# Shaping a nanobody against a DUF956 family protein

The target is a DUF956 family protein from Olsenella, or possibly one domain of it. Its binding site combines helices, strands and loops, offering hydrophobic side chains, acidic residues and exposed backbone.

Target sequence: MFNDIIEAQIDCNVLTGGFIPKPGMILCGDAGIEFEGINGARQLCIAWNEIALVRVEVFRGDVRELAVHTDVGQVITLVPNDGAALVRAMGSHLGRDTFVAMDEVATEELNPLEKLRDRLRCRESGRQSPP

Starting nanobody: QVQLQESGGGLVQPGGSLRLSCAASGLTGIITRMSWYRQAPGKERELVATTGRSGINIQYADSVKGRFTISRDNAKNTVSLQMNSLKPEDTAVYYCNLKVFRSGNIYEYWGQGTQVTVSS

Computed backbone of the complex, before any changes:
């Protein structure tokens, strides 16, 4: 059993590379996060120490989406019913600095003409890109 | 160009202490994980200590728990390993390791290593 103790359960749609979200529940526990689909099957197990970064989309104070990036480059997108609860549950294990704002572009926002010149990118790190 | 500068290795008597340091420069992106590995002659490289970006997701090898302490300074892009109560079996080359998130990918960088020798 991956988690011995379940600390939080959050209704959540999950995307793992497909175009159709899978409804279910994210379970946060002592070992990591798990996804339980509506059929009750546990489909994903990601240990806390495998999570490199969590990118968060916030709209009007609400956490709408999380992109969980693993150390090996996997990305799992979570669309929770209660984003604040999910962030709190994960944050107790990952710490505040693991969560960063979701970036759309590594450089500044581009107007239509600048999109033709996007190959001249200049920055990406730690930045606060406007959405 | 990424450069990792390791320091703090050397020769020490059993029971002694050393503090290793690794500073990164020339990085773009977010350093998600900083780690120390070691490799003794004839052995495979092994993880000694690792810390996530927030400094609370920390893991140690069982053989060093209670004796070694990893810490990171995000403002200086530096990771340190305080090694106390050193034993002859801690003798190895110690390597700094960074994982960096950049443009949707995770990149890994290794230092060149610093020798730690624990001997009478």
């Amino acid at each position: 059993m991956f988690n011995d103790i379940i600390e939080a359960q959050i209704d959540c749609n999950v995307l793992t590379g497909g175009f159709i979200p899978k409804p279910g529940m994210i379970l946060c526990g002592d070992a990591g996060i798990e996804f339980e689909g509506i059929n009750g099957a546990r489909q994903l197990c990601i240990a806390w120490n495998e999570i490199a970064l969590v990118r968060v989309e916030v709209f009007r104070g609400d956490v709408r989406e999380l992109a969980v990036h693993t150390d090996v480059g996997q990305v799992i997108t979570l669309v929770p019913n209660d984003g604040a609860a999910l962030v709190r549950a994960m944050g107790s294990h990952l710490g505040r600095d693991t969560f960063v704002a979701m970036d759309e572009v590594a450089t500044e926002e581009l107007n239509p003409l600048e999109k033709l010149r996007d190959r001249l990118r200049c920055r990406e790190s730690g930045r606060q890109s406007p959405p | 160009q990424v450069q990792l500068q390791e320091s703090g290795g050397g020769l020490v008597q059993p029971g002694g202490s050393l503090r290793l340091s690794c500073a990164a420069s020339g990085l773009t992106g977010i350093i998600t994980r900083m780690s120390w590995y070691r490799q003794a002659p004839g052995k495979e490289r092994e993880l000694v200590a690792t810390t996530g970006r927030s400094g609370i997701n920390i893991q140690y090898a069982d053989s060093v728990k209670g004796r070694f302490t990893i810490s990171r300074d995000n403002a200086k892009n530096t990771v340190s390993l305080q090694m106390n109560s050193l034993k002859p079996e801690d003798t190895a080359v110690y390597y700094c390791n960074l994982k960096v998130f950049r443009s949707g990918n995770i990149y890994e960088y290794w230092g060149q290593g610093t020798q730690v020798t624990v001997s009478s």

All structures and binding effects here are computed rather than measured, so they may be mistaken. Numbering runs sequentially along each chain, without an antibody scheme.

## Step 1: Arg33Gly and Phe101Trp

Q: Would the Arg33Gly, Phe101Trp variant be predicted to engage the target better than the starting design?

A: No, the start is predicted to bind far better and remains the running best. In CDR1, Arg33 forms a salt bridge with target Asp71 and a hydrogen bond to the backbone of Asn49. In CDR3, Phe101 rests against target Leu53, Arg55 and His69. Glycine removes the charge and tryptophan adds bulk. Either could be responsible, and the variant cannot be placed reliably on the target.

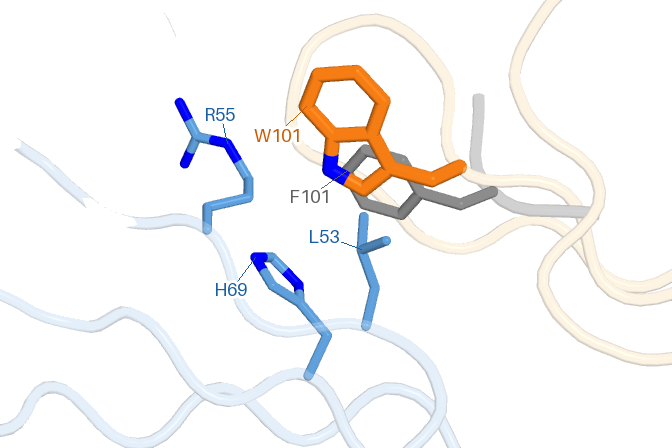
Phe101Trp near target Leu53, Arg55 and His69, with the old side chain gray, the new one orange and target residues blue. Throughout, dashed lines are the polar contacts of just the one model drawn; the description keeps to bonds found in a majority of the models.

## Step 2: Ile30Glu, Asn57Ser and Phe101Asp

Q: Could Ile30Glu, Asn57Ser and Phe101Asp boost predicted binding?

A: No, they are expected to reduce it sharply and are dropped. Ile30 in CDR1 and Phe101 both touch target Leu53, a hydrophobic partner that probably suits carboxylates poorly. In CDR2, serine may be too short to keep Asn57's hydrogen bond to the backbone of target Trp48. No dependable pose emerges to check these ideas.

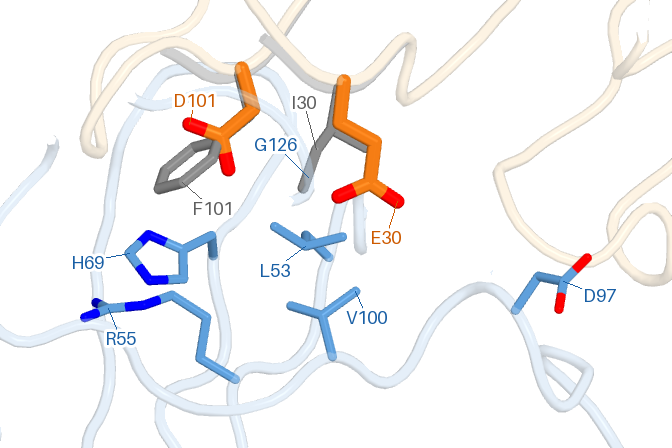
Phe101Asp and Ile30Glu overlaid on the earlier pose, with target Leu53, Arg55, His69 and Val100.

## Step 3: Ser54Thr, Ile56Asn and Phe101Tyr

Q: Is modelled binding better after Ser54Thr, Ile56Asn and Phe101Tyr, or not?

A: It is predicted to be far worse, so the start stays. In CDR2, Ser54 hydrogen-bonds to the backbone of target Leu94, Gly95, Asp97 and Thr98, while binder Ile56 lies against Leu94 and Gly95. Threonine adds a methyl that might crowd this network, asparagine replaces a hydrophobic side chain, and tyrosine adds a hydroxyl. The pose is uncertain, and the effects cannot be separated.

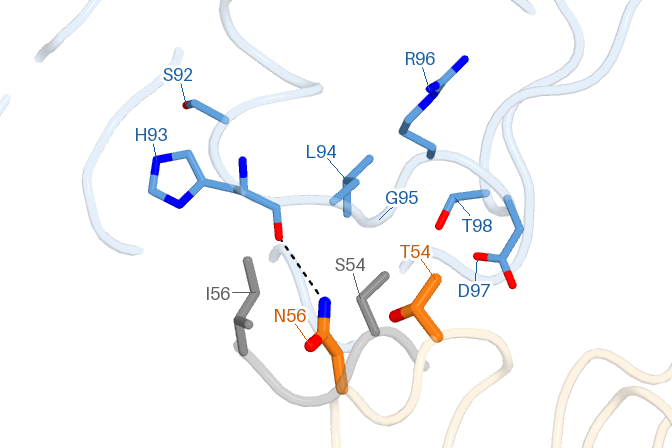
Ser54Thr and Ile56Asn beside target residues Ser92 through Thr98.

## Step 4: Phe101Val and Arg102Gly

Q: Does the Phe101Val, Arg102Gly variant gain or lose predicted affinity?

A: It loses a great deal of predicted affinity and is discarded. No convincing complex forms. Valine probably cannot cover the surface beneath Phe101's ring. Binder Arg102 has no lasting contact, though glycine could loosen CDR3. Every loss so far involves Phe101, which suggests that it matters without proving it.

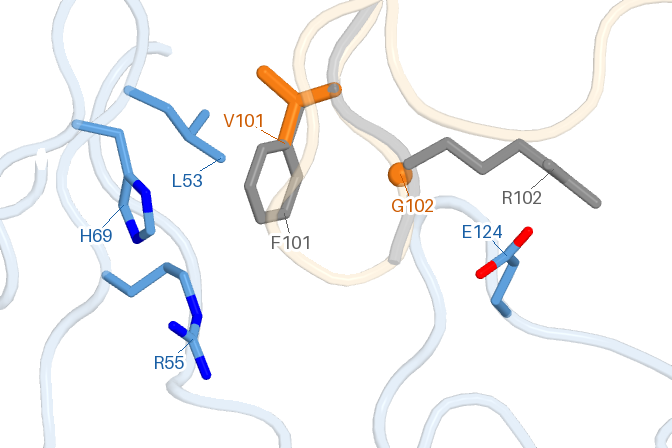
Phe101Val and Arg102Gly overlaid on the earlier pose, with target Leu53, Arg55 and His69.

## Step 5: Asn105Glu

Q: Would the predictions prefer the Asn105Glu variant over the running best?

A: No, the two are predicted to bind about equally, and the mutation is not kept. Neither side chain at this CDR3 position holds a contact with the target, which may explain why the added charge matters little.

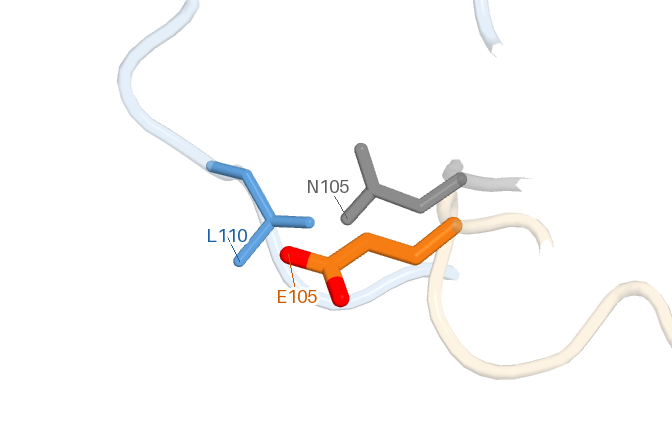
Asn105Glu shown with target Leu110.

## Step 6: Arg53Ile, Ile56Asn and Asn57Leu

Q: Could Arg53Ile, Ile56Asn and Asn57Leu strengthen modelled binding?

A: Yes, they are predicted to strengthen it, making a new running best. The pose shifts, and two CDR2 neighbors trade roles. Asn56 gives up isoleucine's packing for a hydrogen bond to the backbone of target His93. Leu57 gives up asparagine's backbone bond to nestle against target Trp48 and Leu94, plausibly a good hydrophobic match. Ile53 loses arginine's bond to the backbone of target Asp97 but touches Asp97 and Thr98. No single mutation can take the credit.

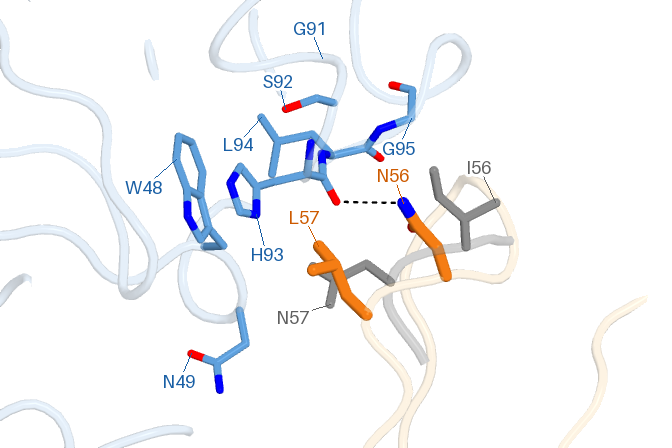
Asn57Leu and Ile56Asn with target Trp48, Asn49, His93 and Leu94.

## Step 7: Ile30Val, Leu57Trp and Lys99Asn

Q: Is predicted binding better after Ile30Val, Leu57Trp and Lys99Asn, or not?

A: No, computed binding is much worse, and the running best stands. Tryptophan may be too large for Leu57's place against target Trp48 and Leu94. Replacing Lys99 in CDR3 removes a positive charge beside target Asp71, while valine shortens a side chain that only grazes target Leu53 and Val100. Without a trustworthy pose, the cause stays open.

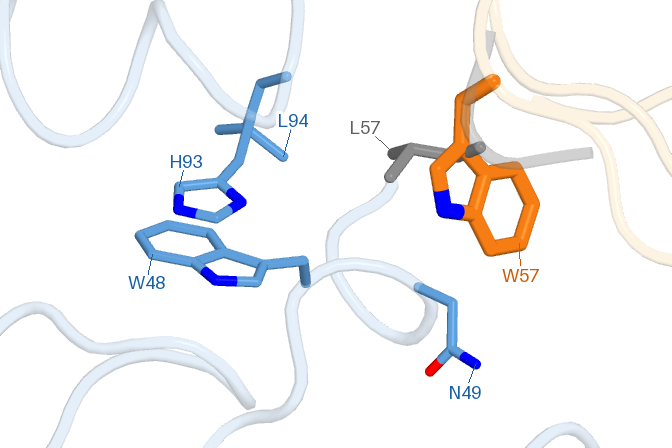
Leu57Trp overlaid on the earlier pose, with target Trp48, Asn49, His93 and Leu94.

## Step 8: Arg33His, Ile53His and Ser54Tyr

Q: Tell me whether the Arg33His, Ile53His, Ser54Tyr variant gains or loses predicted affinity.

A: It loses predicted affinity heavily and is set aside. Its placement is unresolved. Histidine, shorter and mostly neutral, is unlikely to reproduce Arg33's salt bridge to target Asp71. Rings at binder positions 53 and 54 may also crowd the target's backbone around Asp97 and Thr98.

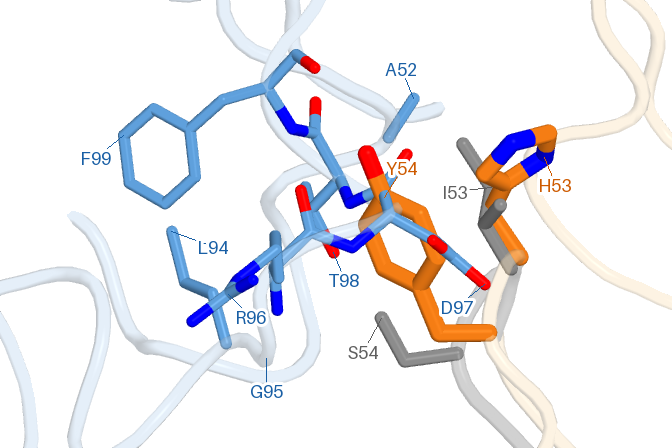
Ser54Tyr and Ile53His overlaid on the earlier pose, with target Leu94 through Phe99.

## Step 9: Gly52Asn and Asn105Val

Q: Would the Gly52Asn, Asn105Val variant be expected to engage the target better than the running best?

A: Yes, it is predicted to bind better, and both mutations carry forward. Gly52 in CDR2 has no stable contact, whereas asparagine, in a shifted pose, hydrogen-bonds to the backbone of target Leu94. Binder position 105 still has no regular partner. The new bond is the likelier explanation, although neither mutation is tested alone.

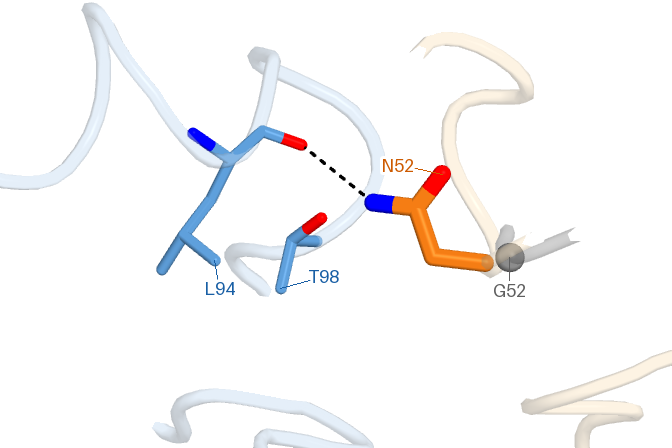
Gly52Asn with target Leu94 and Thr98.

## Step 10: Ile30Pro and Ser54Arg

Q: Could Ile30Pro and Ser54Arg raise the computed affinity?

A: No, computed affinity falls steeply, and neither is kept. The variant finds no clear binding position. Arginine probably cannot fit where Ser54 bonds to the target's backbone, and proline may distort CDR1 where Ile30 now leans on target Val100.

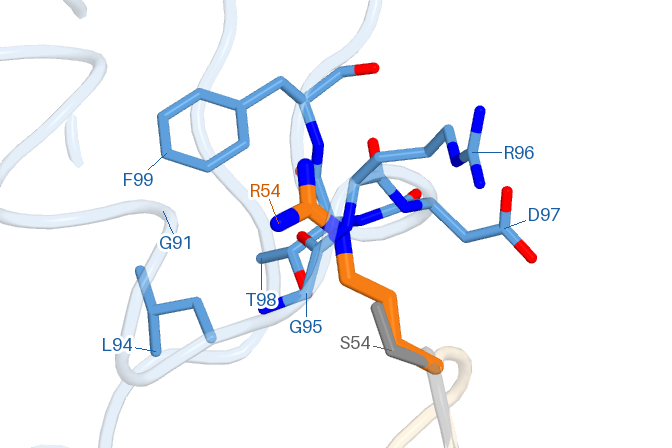
Ser54Arg overlaid on the earlier pose, with target Leu94 through Phe99.

## Step 11: Ile53Arg

Q: Is modelled binding better after Ile53Arg, or not?

A: Better, yes, according to the prediction, and this reversion becomes the running best. Isoleucine only presses against target Asp97 and Thr98, while arginine restores the hydrogen bond to Asp97's backbone. Its charge may also suit that acidic neighbor. The pose adjusts, bringing binder Ile30 against target Leu53. Step 6 may therefore have succeeded despite Arg53Ile.

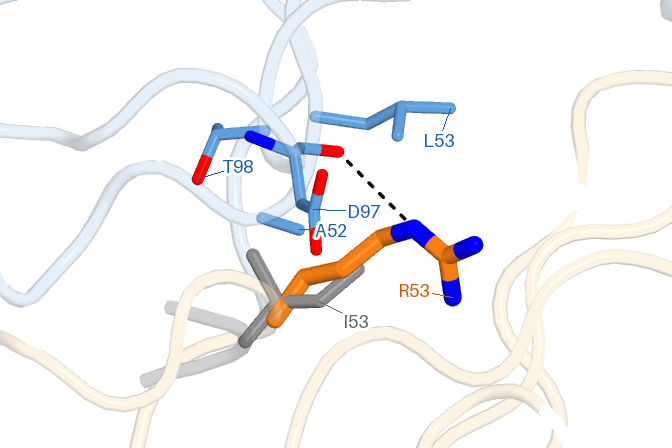
Ile53Arg with target Ala52, Leu53, Asp97 and Thr98.

## Step 12: Ile31Val and Lys99Arg

Q: Does the Ile31Val, Lys99Arg variant gain or lose modelled affinity?

A: Neither; predicted affinity is about unchanged, so the running best stays. Both mutations are conservative. Position 31 in CDR1 has no persistent contact, and either basic residue at 99 only brushes target Asp71. Binder Arg53 picks up contact with target Thr98, without evident benefit.

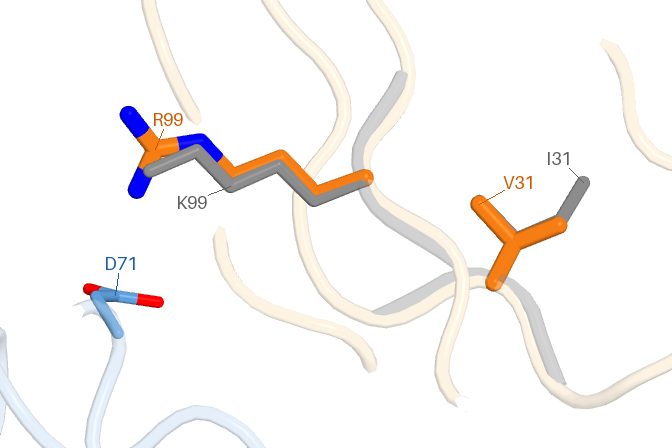
Lys99Arg and Ile31Val with target Asp71, the old binder overlaid on the new pose.

## Step 13: Ser103Gly and Gly104Thr

Q: Would the predictions favor the Ser103Gly, Gly104Thr variant over the running best?

A: No, neither design is predicted to bind appreciably better, and the pair is left behind. These CDR3 residues exchange glancing contacts with target Glu108 and Leu110 for similarly faint ones with target Val105 and Arg55, so probably little is at stake.

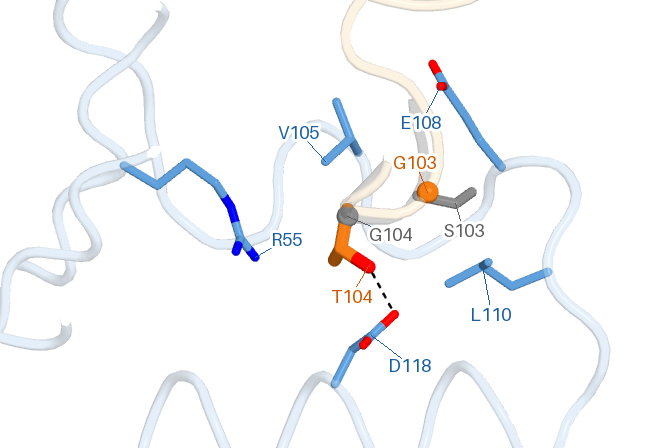
Gly104Thr and Ser103Gly with target Arg55, Val105, Glu108 and Leu110, the old binder overlaid on the new pose.

## Step 14: Thr50Tyr and Ser54Asp

Q: Could Thr50Tyr and Ser54Asp boost predicted binding?

A: No, they are expected to weaken it greatly and are dropped. In a shifted pose, CDR2 position 50 gains a hydrogen bond to the backbone of target Asn49. Asp54 bonds to the backbone of target Arg96 and Asp97 but loses serine's bonds to Leu94, Gly95 and Thr98. It also brings negative charge close to Asp97. Repulsion and lost bonds plausibly outweigh the gain.

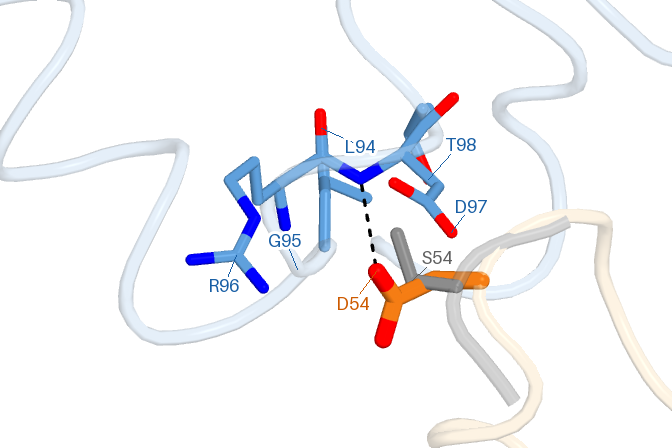
Ser54Asp beside target Leu94 through Thr98.

## Step 15: Arg53Ile and Ser103Gly

Q: Is computed binding better after Arg53Ile and Ser103Gly, or not?

A: It is predicted to be worse, and the running best holds. The pose moves, and Ile53 again touches target Asp97 and Thr98 without arginine's hydrogen bond. Binder position 103 skims target Glu108 either way. Steps 11 and 13 point to the lost arginine as the likely cause.

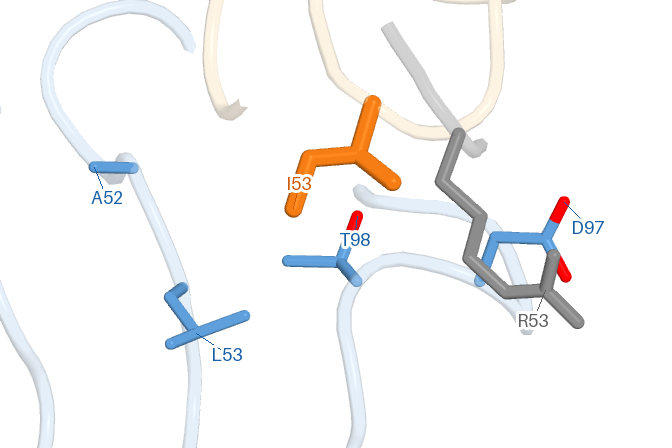
Arg53Ile with target Ala52, Leu53, Asp97 and Thr98.

## What this target wants

The overall best comes from step 11 and carries Gly52Asn, Ile56Asn, Asn57Leu and Asn105Val. It is predicted to bind far better than the start, with a confidently modelled interface.

Final sequence: QVQLQESGGGLVQPGGSLRLSCAASGLTGIITRMSWYRQAPGKERELVATTNRSGNLIQYADSVKGRFTISRDNAKNTVSLQMNSLKPEDTAVYYCNLKVFRSGVIYEYWGQGTQVTVSS

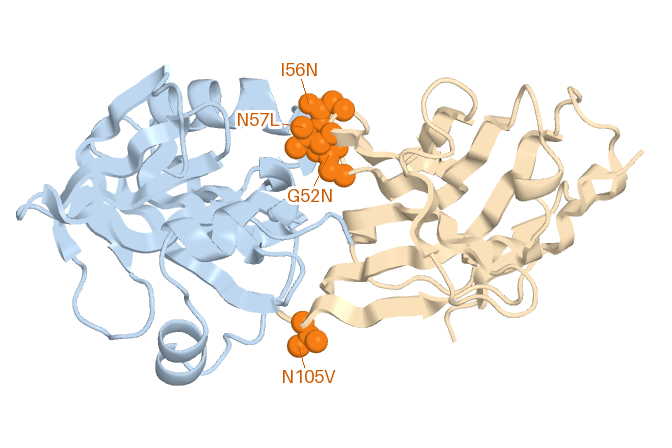
The final complex, with the target pale blue, the binder pale orange and side chains that differ from the start as orange spheres.

The predictions favor a CDR2 that hydrogen-bonds to the target's backbone between His93 and Thr98, using a small Ser54 flanked by Asn52, Arg53 and Asn56. Beside them, a medium-sized hydrophobic Leu57 covers target Trp48 and Leu94. Only Arg53's benefit is shown in isolation.

Elsewhere, they favor keeping a positive Arg33 at target Asp71, a hydrophobic Ile30 at target Leu53 and Val100, and Phe101's ring over target Leu53, Arg55 and His69. Binder positions 31 and 103 to 105 appear tolerant.

Judging from combined mutations, the predictions disfavor bulk or charge at binder position 54, a large ring at 57, and replacing Arg33 or Phe101.